Side-chain swaps in a nanobody against a FabZ family dehydratase

The starting design is a nanobody (VHH) modelled against a 3-hydroxyacyl-ACP dehydratase FabZ family protein from Actinomycetes. It lies across a set of target strands and their adjoining loops, using all three CDRs and part of its framework. Structures and outcomes alike are computed rather than measured, so even plausible binding effects remain predictions.

Target sequence: MTGFPSSPVEVVERSGVTAVARVRVAADDPVFAGHFPGLPVLPGVAVVEFAHRAAVATAPGPRRLAAIESSRFLRPTFPGTTLTVHLTWDDARCAAVVSDADGVVARIKLRYEEP

Starting nanobody: QVQLQESGGGLVQAGGSLRLSCAASRSIDNILVLNWYRQPPGMQRELVATITEDDNAAYADSVKGRFTISRDRARNTVYLQMNSLKPEDTGVYYCNARVLGPGSDRFKDYWGQGTQVTVSS

Here is the predicted structure of the unmutated complex.
């Protein structure tokens, strides 16, 4: 089984219904062990997982993921990069814009429910 | 790199409406988010409304249902329509644009000079 992403997500800002989180994707993150070993790329599902963890960490209360309503992946992500996740909460929905130093990497829309 | 200029503030009676405008010096299509903040007298600045590059809008609970953020891409302008105004909406309203800057943990924030909104009872 490929490794599950383990790089920690850090909340760096909260401002009303918006928040910013950061994850430094460690070059030795287990997620890379099962992805093309000679040319590692962070899988799209791992980007969604980081966005989800960021959303939960910044939610106004406990939340259970109900749906991934959309995901668009614009550029690949490589080991050692830092991702910034900008989150916008609207009731049960959270829009995540994931970026690196070169621009937007992904746009993800998540819907939650109370546990 | 982005210059913002607010307009549309003024004195209005409770229950009235105002429309704030924020003109940007260049295209706002590549800005990460556009925000309206306000600073009530003697209080800290607070987020009022936000709109993302792909038109996801959200509002502070205190203004939800009364305020609407929108933008006109052709005019490089973001708006705040404020209806059913209350005295507690009094404050200086600031337009803010957040742009991706160098480095993954650094956004650049551009601020307008602010426009005064005063709601009298």

Numbering is sequential along each chain and follows no antibody scheme. In CDR1, L32 and V33 rest against target H86, with L32 also reaching target V97. In CDR2, T50, N56 and A58 meet target T18, A95 and V17, respectively, and E53 forms a salt bridge with target R107. In CDR3, R98 pairs with target E13 and D105 with target R22, L100 lies on target S99 and G103, and F107 covers target V20 and T84. Binder S104 touches target T82 and makes a backbone hydrogen bond to target T84. From the framework, Y37 hydrogen-bonds to target S15, L47 sits against target T18, and K64 pairs with target D91.

Each step applies one or two swaps to the parent sequence, meaning the best design so far, and is judged against it. All swaps are in the binder.

Step 1. With A58N and S104P, predicted affinity decreases sharply. The model finds no reliable placement for the variant, so only the old contacts offer clues. Asparagine puts a larger, polar group where alanine meets the hydrophobic target V17. Proline restricts the backbone and removes its amide hydrogen at a position that bonds to target T84. Either swap could be responsible, and neither is kept.

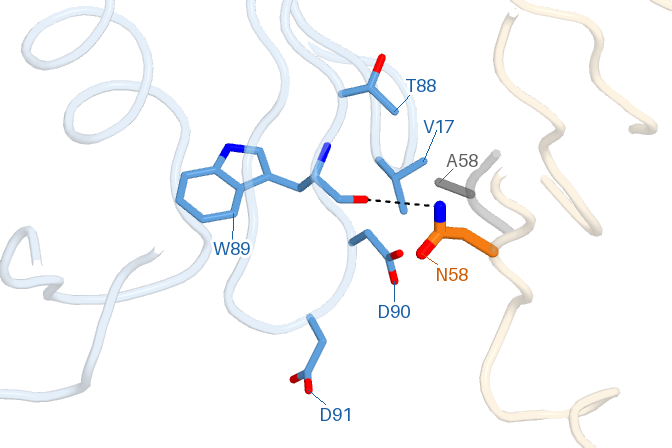
A58N near target V17, T88 and D90, with the old side chain in gray, the new one in orange and target residues in blue. These views use one predicted model apiece and draw its polar contacts as dashes; some don't hold up in repeat predictions, and the text doesn't count them.

Step 2. T52A with D54T greatly underperforms in silico. In the parent sequence, binder T52 only grazes target T88, and binder D54 lies at the fringe of target R107 and K109. Such light contacts do not readily explain why the variant lacks a dependable pose. Losing a negative charge near two basic residues may matter, as may a change in the shape of CDR2. Both swaps are dropped.

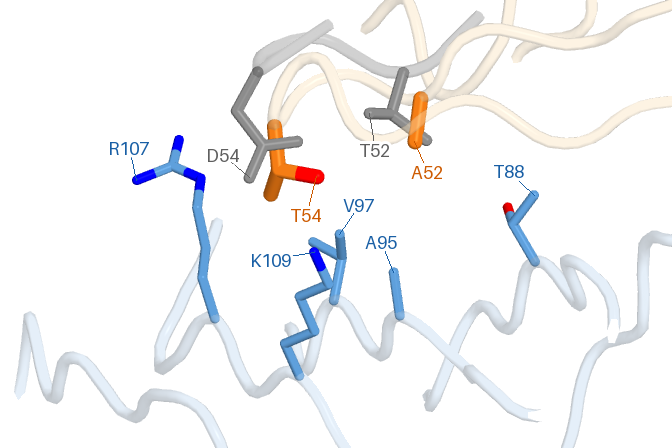
D54T and T52A, shown with target T88, R107 and K109.

Step 3. T50N alone makes the nanobody far less likely to bind, by the model. Threonine here sits against target T18, whereas the asparagine variant cannot be placed with confidence. Asparagine is similar in size but lacks the branched shape and methyl group, which suggests that this spot depends on a close, partly nonpolar fit. Binder T50 stays.

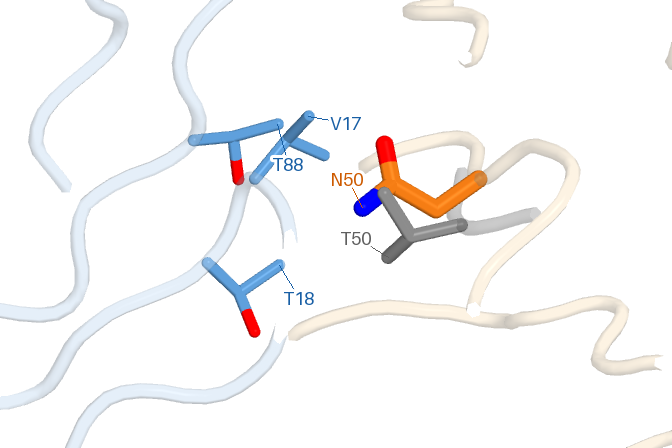
T50N beside target V17, T18 and T88.

Step 4. L100R is expected to hurt binding severely. Leucine lies against target S99 and G103, small residues that let a side chain approach the target backbone. No trustworthy complex emerges with arginine, whose long, charged side chain may be hard to accommodate there and could be repelled by nearby target R107. The swap is discarded.

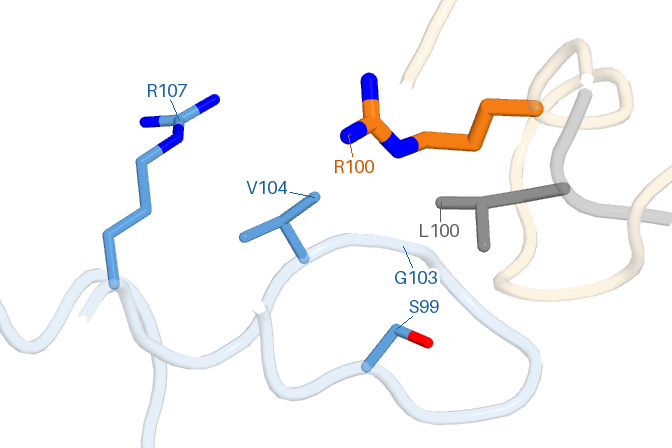
L100R laid onto the earlier design's pose, with target S99, G103 and R107.

Step 5. V33K with Y59F leaves predicted affinity about the same. Lysine trades valine's contact with target H86 for one with target T18, and hydrogen-bonds to target T88 and the backbone of target L87. Binder residue 59 skims target V17 with or without its hydroxyl, while binder F107 loses contact with target T84. The new bonds may be offset by lost packing and the cost of taking lysine out of water. The parent sequence is unchanged.

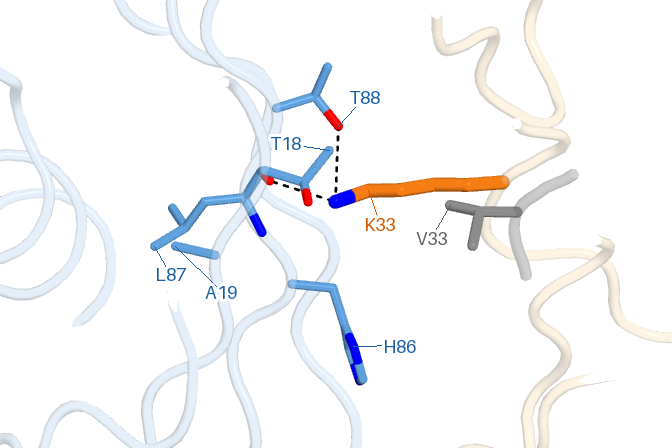
V33K among target T18, H86, L87 and T88.

Step 6. The variant carrying T50K and D54W underperforms in silico by a wide margin, and its position on the target is uncertain. Lysine puts a long, charged chain where threonine fits against target T18. Tryptophan replaces a small acid near target R107 and K109 with a bulky ring. Both positions also changed in earlier unfavorable steps, but their shares of this loss cannot be separated. Neither swap is retained.

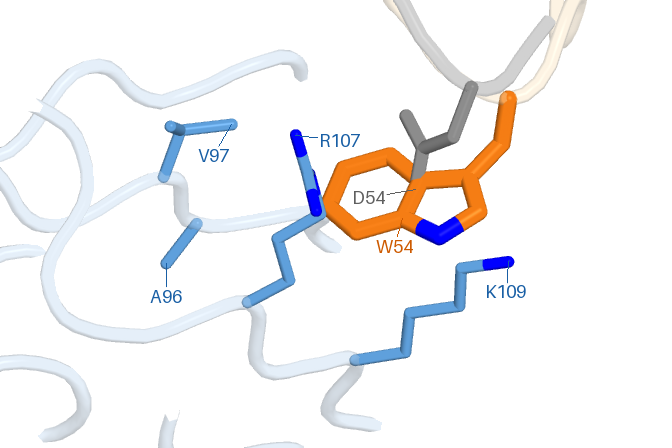
D54W overlaid on the earlier design's pose, near target V97, R107 and K109.

Step 7. With S104T and D105G, predicted affinity increases. Binder residue 104 gives up its contacts with target T82 and T84 and only brushes target A101. Residue 105 loses its salt bridge to target R22, leaving the glycine in faint contact with target T84, D100 and A101. These losses do not explain the gain. Glycine may let CDR3 adopt a less strained shape, although its effect is not isolated. Both swaps enter the parent sequence.

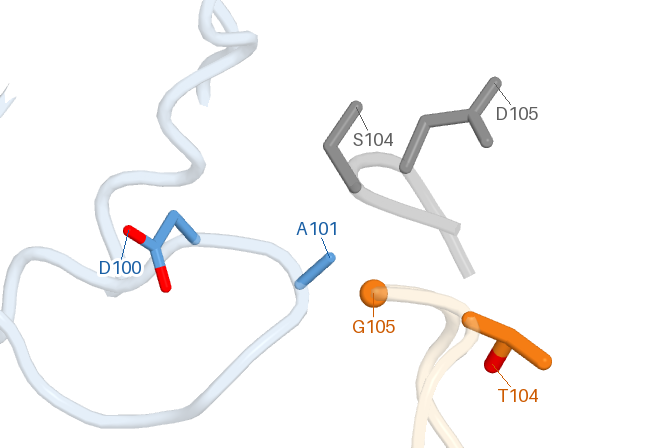
D105G and S104T near target D100 and A101, with the old binder laid onto the new pose.

Step 8. A57K outperforms the parent sequence in silico. Lysine, like the alanine before it, makes only marginal contact with target D90. Farther away, binder T104 settles against target T82, and binder G105 gains a backbone hydrogen bond to target R22. Longer-range attraction to the acidic target D90 and D91 is a possible reason for the gain, though the lysine forms no salt bridge. K57 is carried forward.

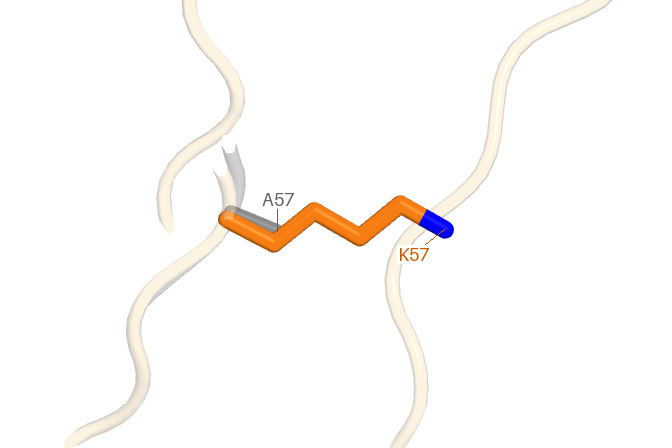
A57K, with no target residue close enough to be drawn.

Step 9. D54E decreases predicted affinity. By now binder D54 lies against target R107 and forms a salt bridge with it, and glutamate preserves both interactions. However, binder E53 loses its own bridge to that arginine, and binder F107 parts from target T84. New contacts from binder T52 to target T88 and from the binder G105 backbone to target T84 apparently do not compensate. The extra methylene seems to unsettle the surrounding fit despite the conserved charge, and aspartate stays.

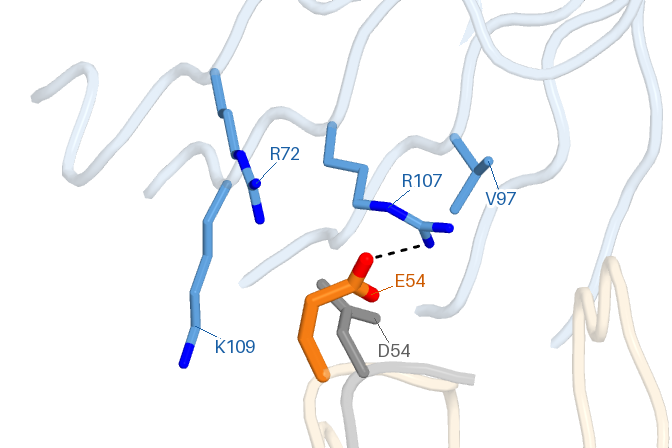
D54E with target V97, R107 and K109.

Step 10. After N56R, the nanobody is much less likely to bind, by the model. In the parent sequence, asparagine rests on target A95 and hydrogen-bonds to target K109. The arginine variant has no convincing bound arrangement. Its side chain cannot accept a hydrogen bond from lysine and would bring positive charge and bulk toward it, a likely source of the penalty. The swap is not kept.

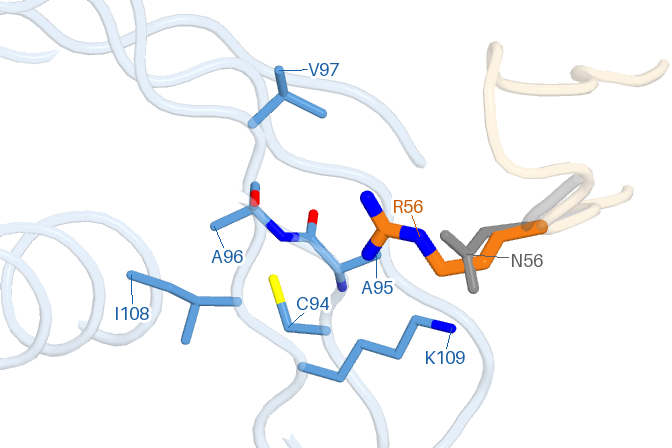
N56R placed on the earlier design's pose, beside target A95, V97 and K109.

Step 11. Together, Y59E and L100N are expected to hurt binding. Binder residue 59 still only skims target V17. Asparagine keeps leucine's contact with target G103 and hydrogen-bonds to target S99 and the backbone of target D100, while binder K64 gains a salt bridge to target D90. Polar bonds must compete with water and may be worth less here than leucine's nonpolar surface, though the new glutamate could also contribute to the loss. Both swaps are set aside.

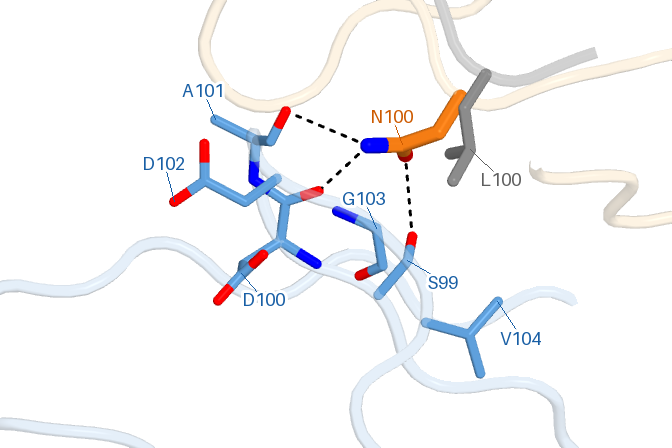
L100N next to target S99, D100 and G103.

Step 12. D54E paired with T104E underperforms in silico. Binder E54 again holds target R107 while binder E53 loses its salt bridge to it. At binder position 104, glutamate gives up threonine's contact with target T82 and finds no lasting partner. The result agrees with step 9, and T104E does not rescue the longer acid. The parent sequence stands.

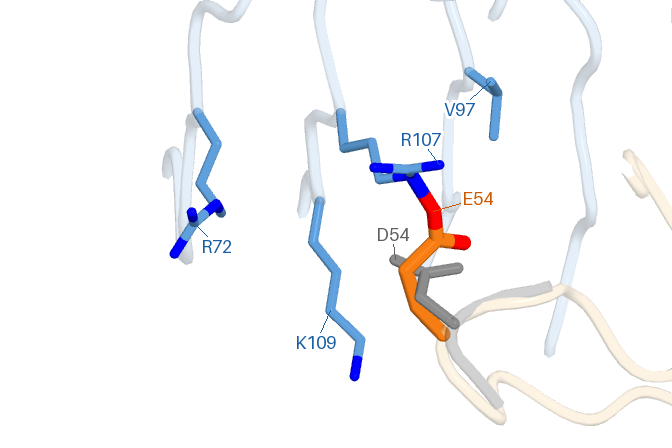
D54E, shown with target R72, V97, R107 and K109.

Step 13. V33S and P102L make the design more likely to bind, by the model. Serine retains only a trace of valine's contact with target H86. Leucine lies against target D102, whereas proline had no stable partner, and binder G103 gains a backbone-to-backbone hydrogen bond with target A101. The CDR3 contacts gained in step 8 disappear, and binder R106 comes close to the like-charged target R22. Replacing proline plausibly frees CDR3 to fit the target loop, but neither swap is tested alone. Both are adopted.

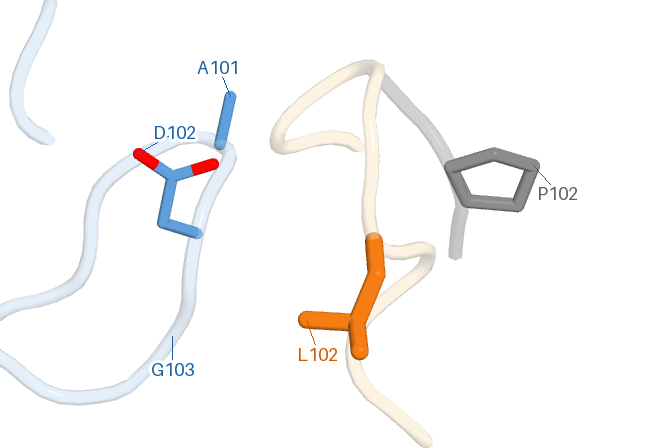
P102L alongside target A101, D102 and G103.

Step 14. L32I with N56I is expected to help binding. Binder L32 by this point only grazes target V97, and isoleucine in its place nestles against target H86. Binder I56 keeps the contact with target A95 and replaces the hydrogen bond to target K109 with packing, presumably along the lysine's hydrocarbon stem. Binder K64 also gains a salt bridge to target D90. Better nonpolar fit at either site could account for the result, and both swaps are kept.

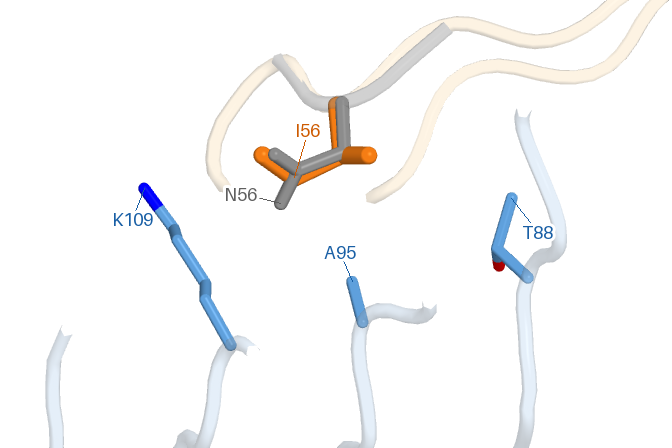
N56I with target T88, A95 and K109.

Step 15. With G103M and F107W, predicted affinity decreases. Methionine maintains the backbone bond to target A101, and tryptophan covers target V20, T84 and H86 just as phenylalanine does in the parent sequence. The contacts therefore offer no explanation. The loop may need glycine's flexibility, or the larger ring may fit less comfortably. Neither swap is carried forward.

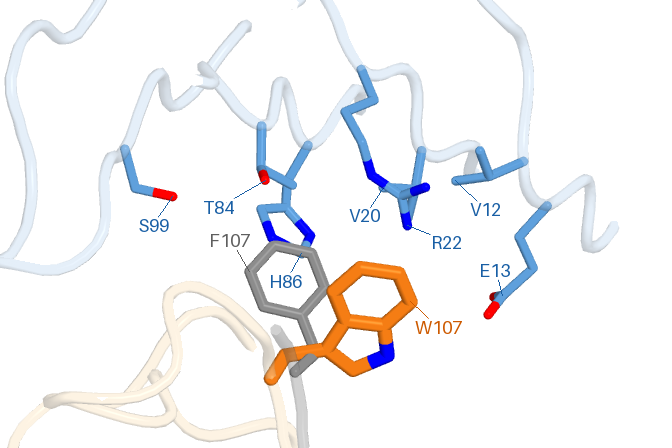
F107W near target V20, R22, T84 and H86.

Step 16. I32L combined with K57I underperforms the parent sequence in silico. Restoring leucine exchanges the packing against target H86 for a glancing contact with target V97. Isoleucine at binder position 57 stays at the edge of target D90 but has no charge to attract it. The loss is consistent with steps 8 and 14, although it cannot be assigned to either swap. Binder I32 and K57 remain.

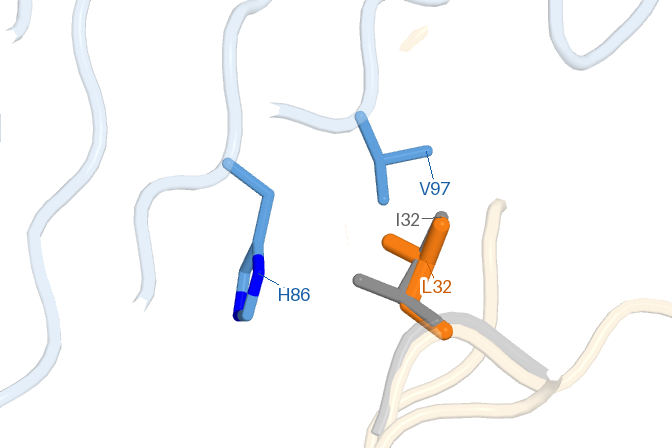
I32L beside target H86 and V97.

The best design overall is the one from step 14, which far outperforms the starting nanobody in silico and has a confidently modelled interface. It carries L32I, V33S, N56I, A57K, P102L, S104T and D105G.

Final nanobody: QVQLQESGGGLVQAGGSLRLSCAASRSIDNIISLNWYRQPPGMQRELVATITEDDIKAYADSVKGRFTISRDRARNTVYLQMNSLKPEDTGVYYCNARVLGLGTGRFKDYWGQGTQVTVSS

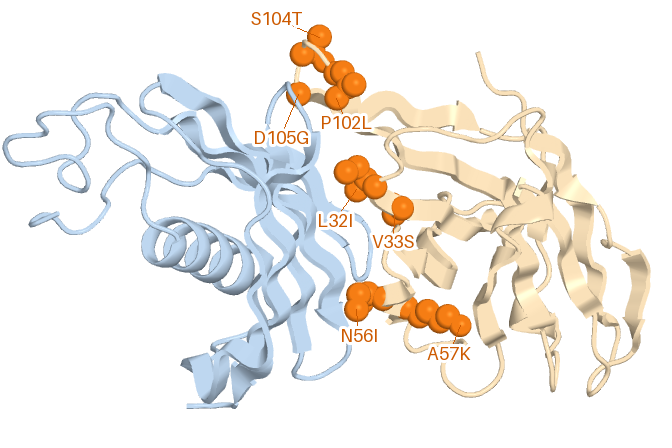
The whole final complex, with the target in pale blue, the binder in pale orange and side chains that differ from the start as orange spheres.

Against this target, the predictions favor compact, largely nonpolar side chains across the strands: binder I32 on target H86, T50 on target T18, I56 on target A95 and K109, and L100 on target S99 and G103. Binder F107 supplies an aromatic ring over target V20, T84 and H86, and the small A58 meets target V17. Single swaps show that positions 50, 56 and 100 are sensitive, while the evidence for the others comes from pairs.

Around this core, the model favors complementary charge, with aspartate at binder position 54 against target R107 and lysine at 57 near target D90. Binder K64 and R98 form salt bridges to target D90 and E13, and binder Y37 and L47 engage target S15, though none of these four is varied. In CDR3, the favored combination has leucine at 102 against target D102 and glycines at 103 and 105, whose backbones bond to target A101 and T84.

The predictions argue against arginine at binder position 56 or 100, asparagine at 50, and even the conservative lengthening of D54 to glutamate. Adding bulk at 103 and 107 together is also disfavored. Extra hydrogen bonds and salt bridges do not guarantee higher predicted affinity on this surface, where close packing and a suitably shaped CDR3 appear to matter more.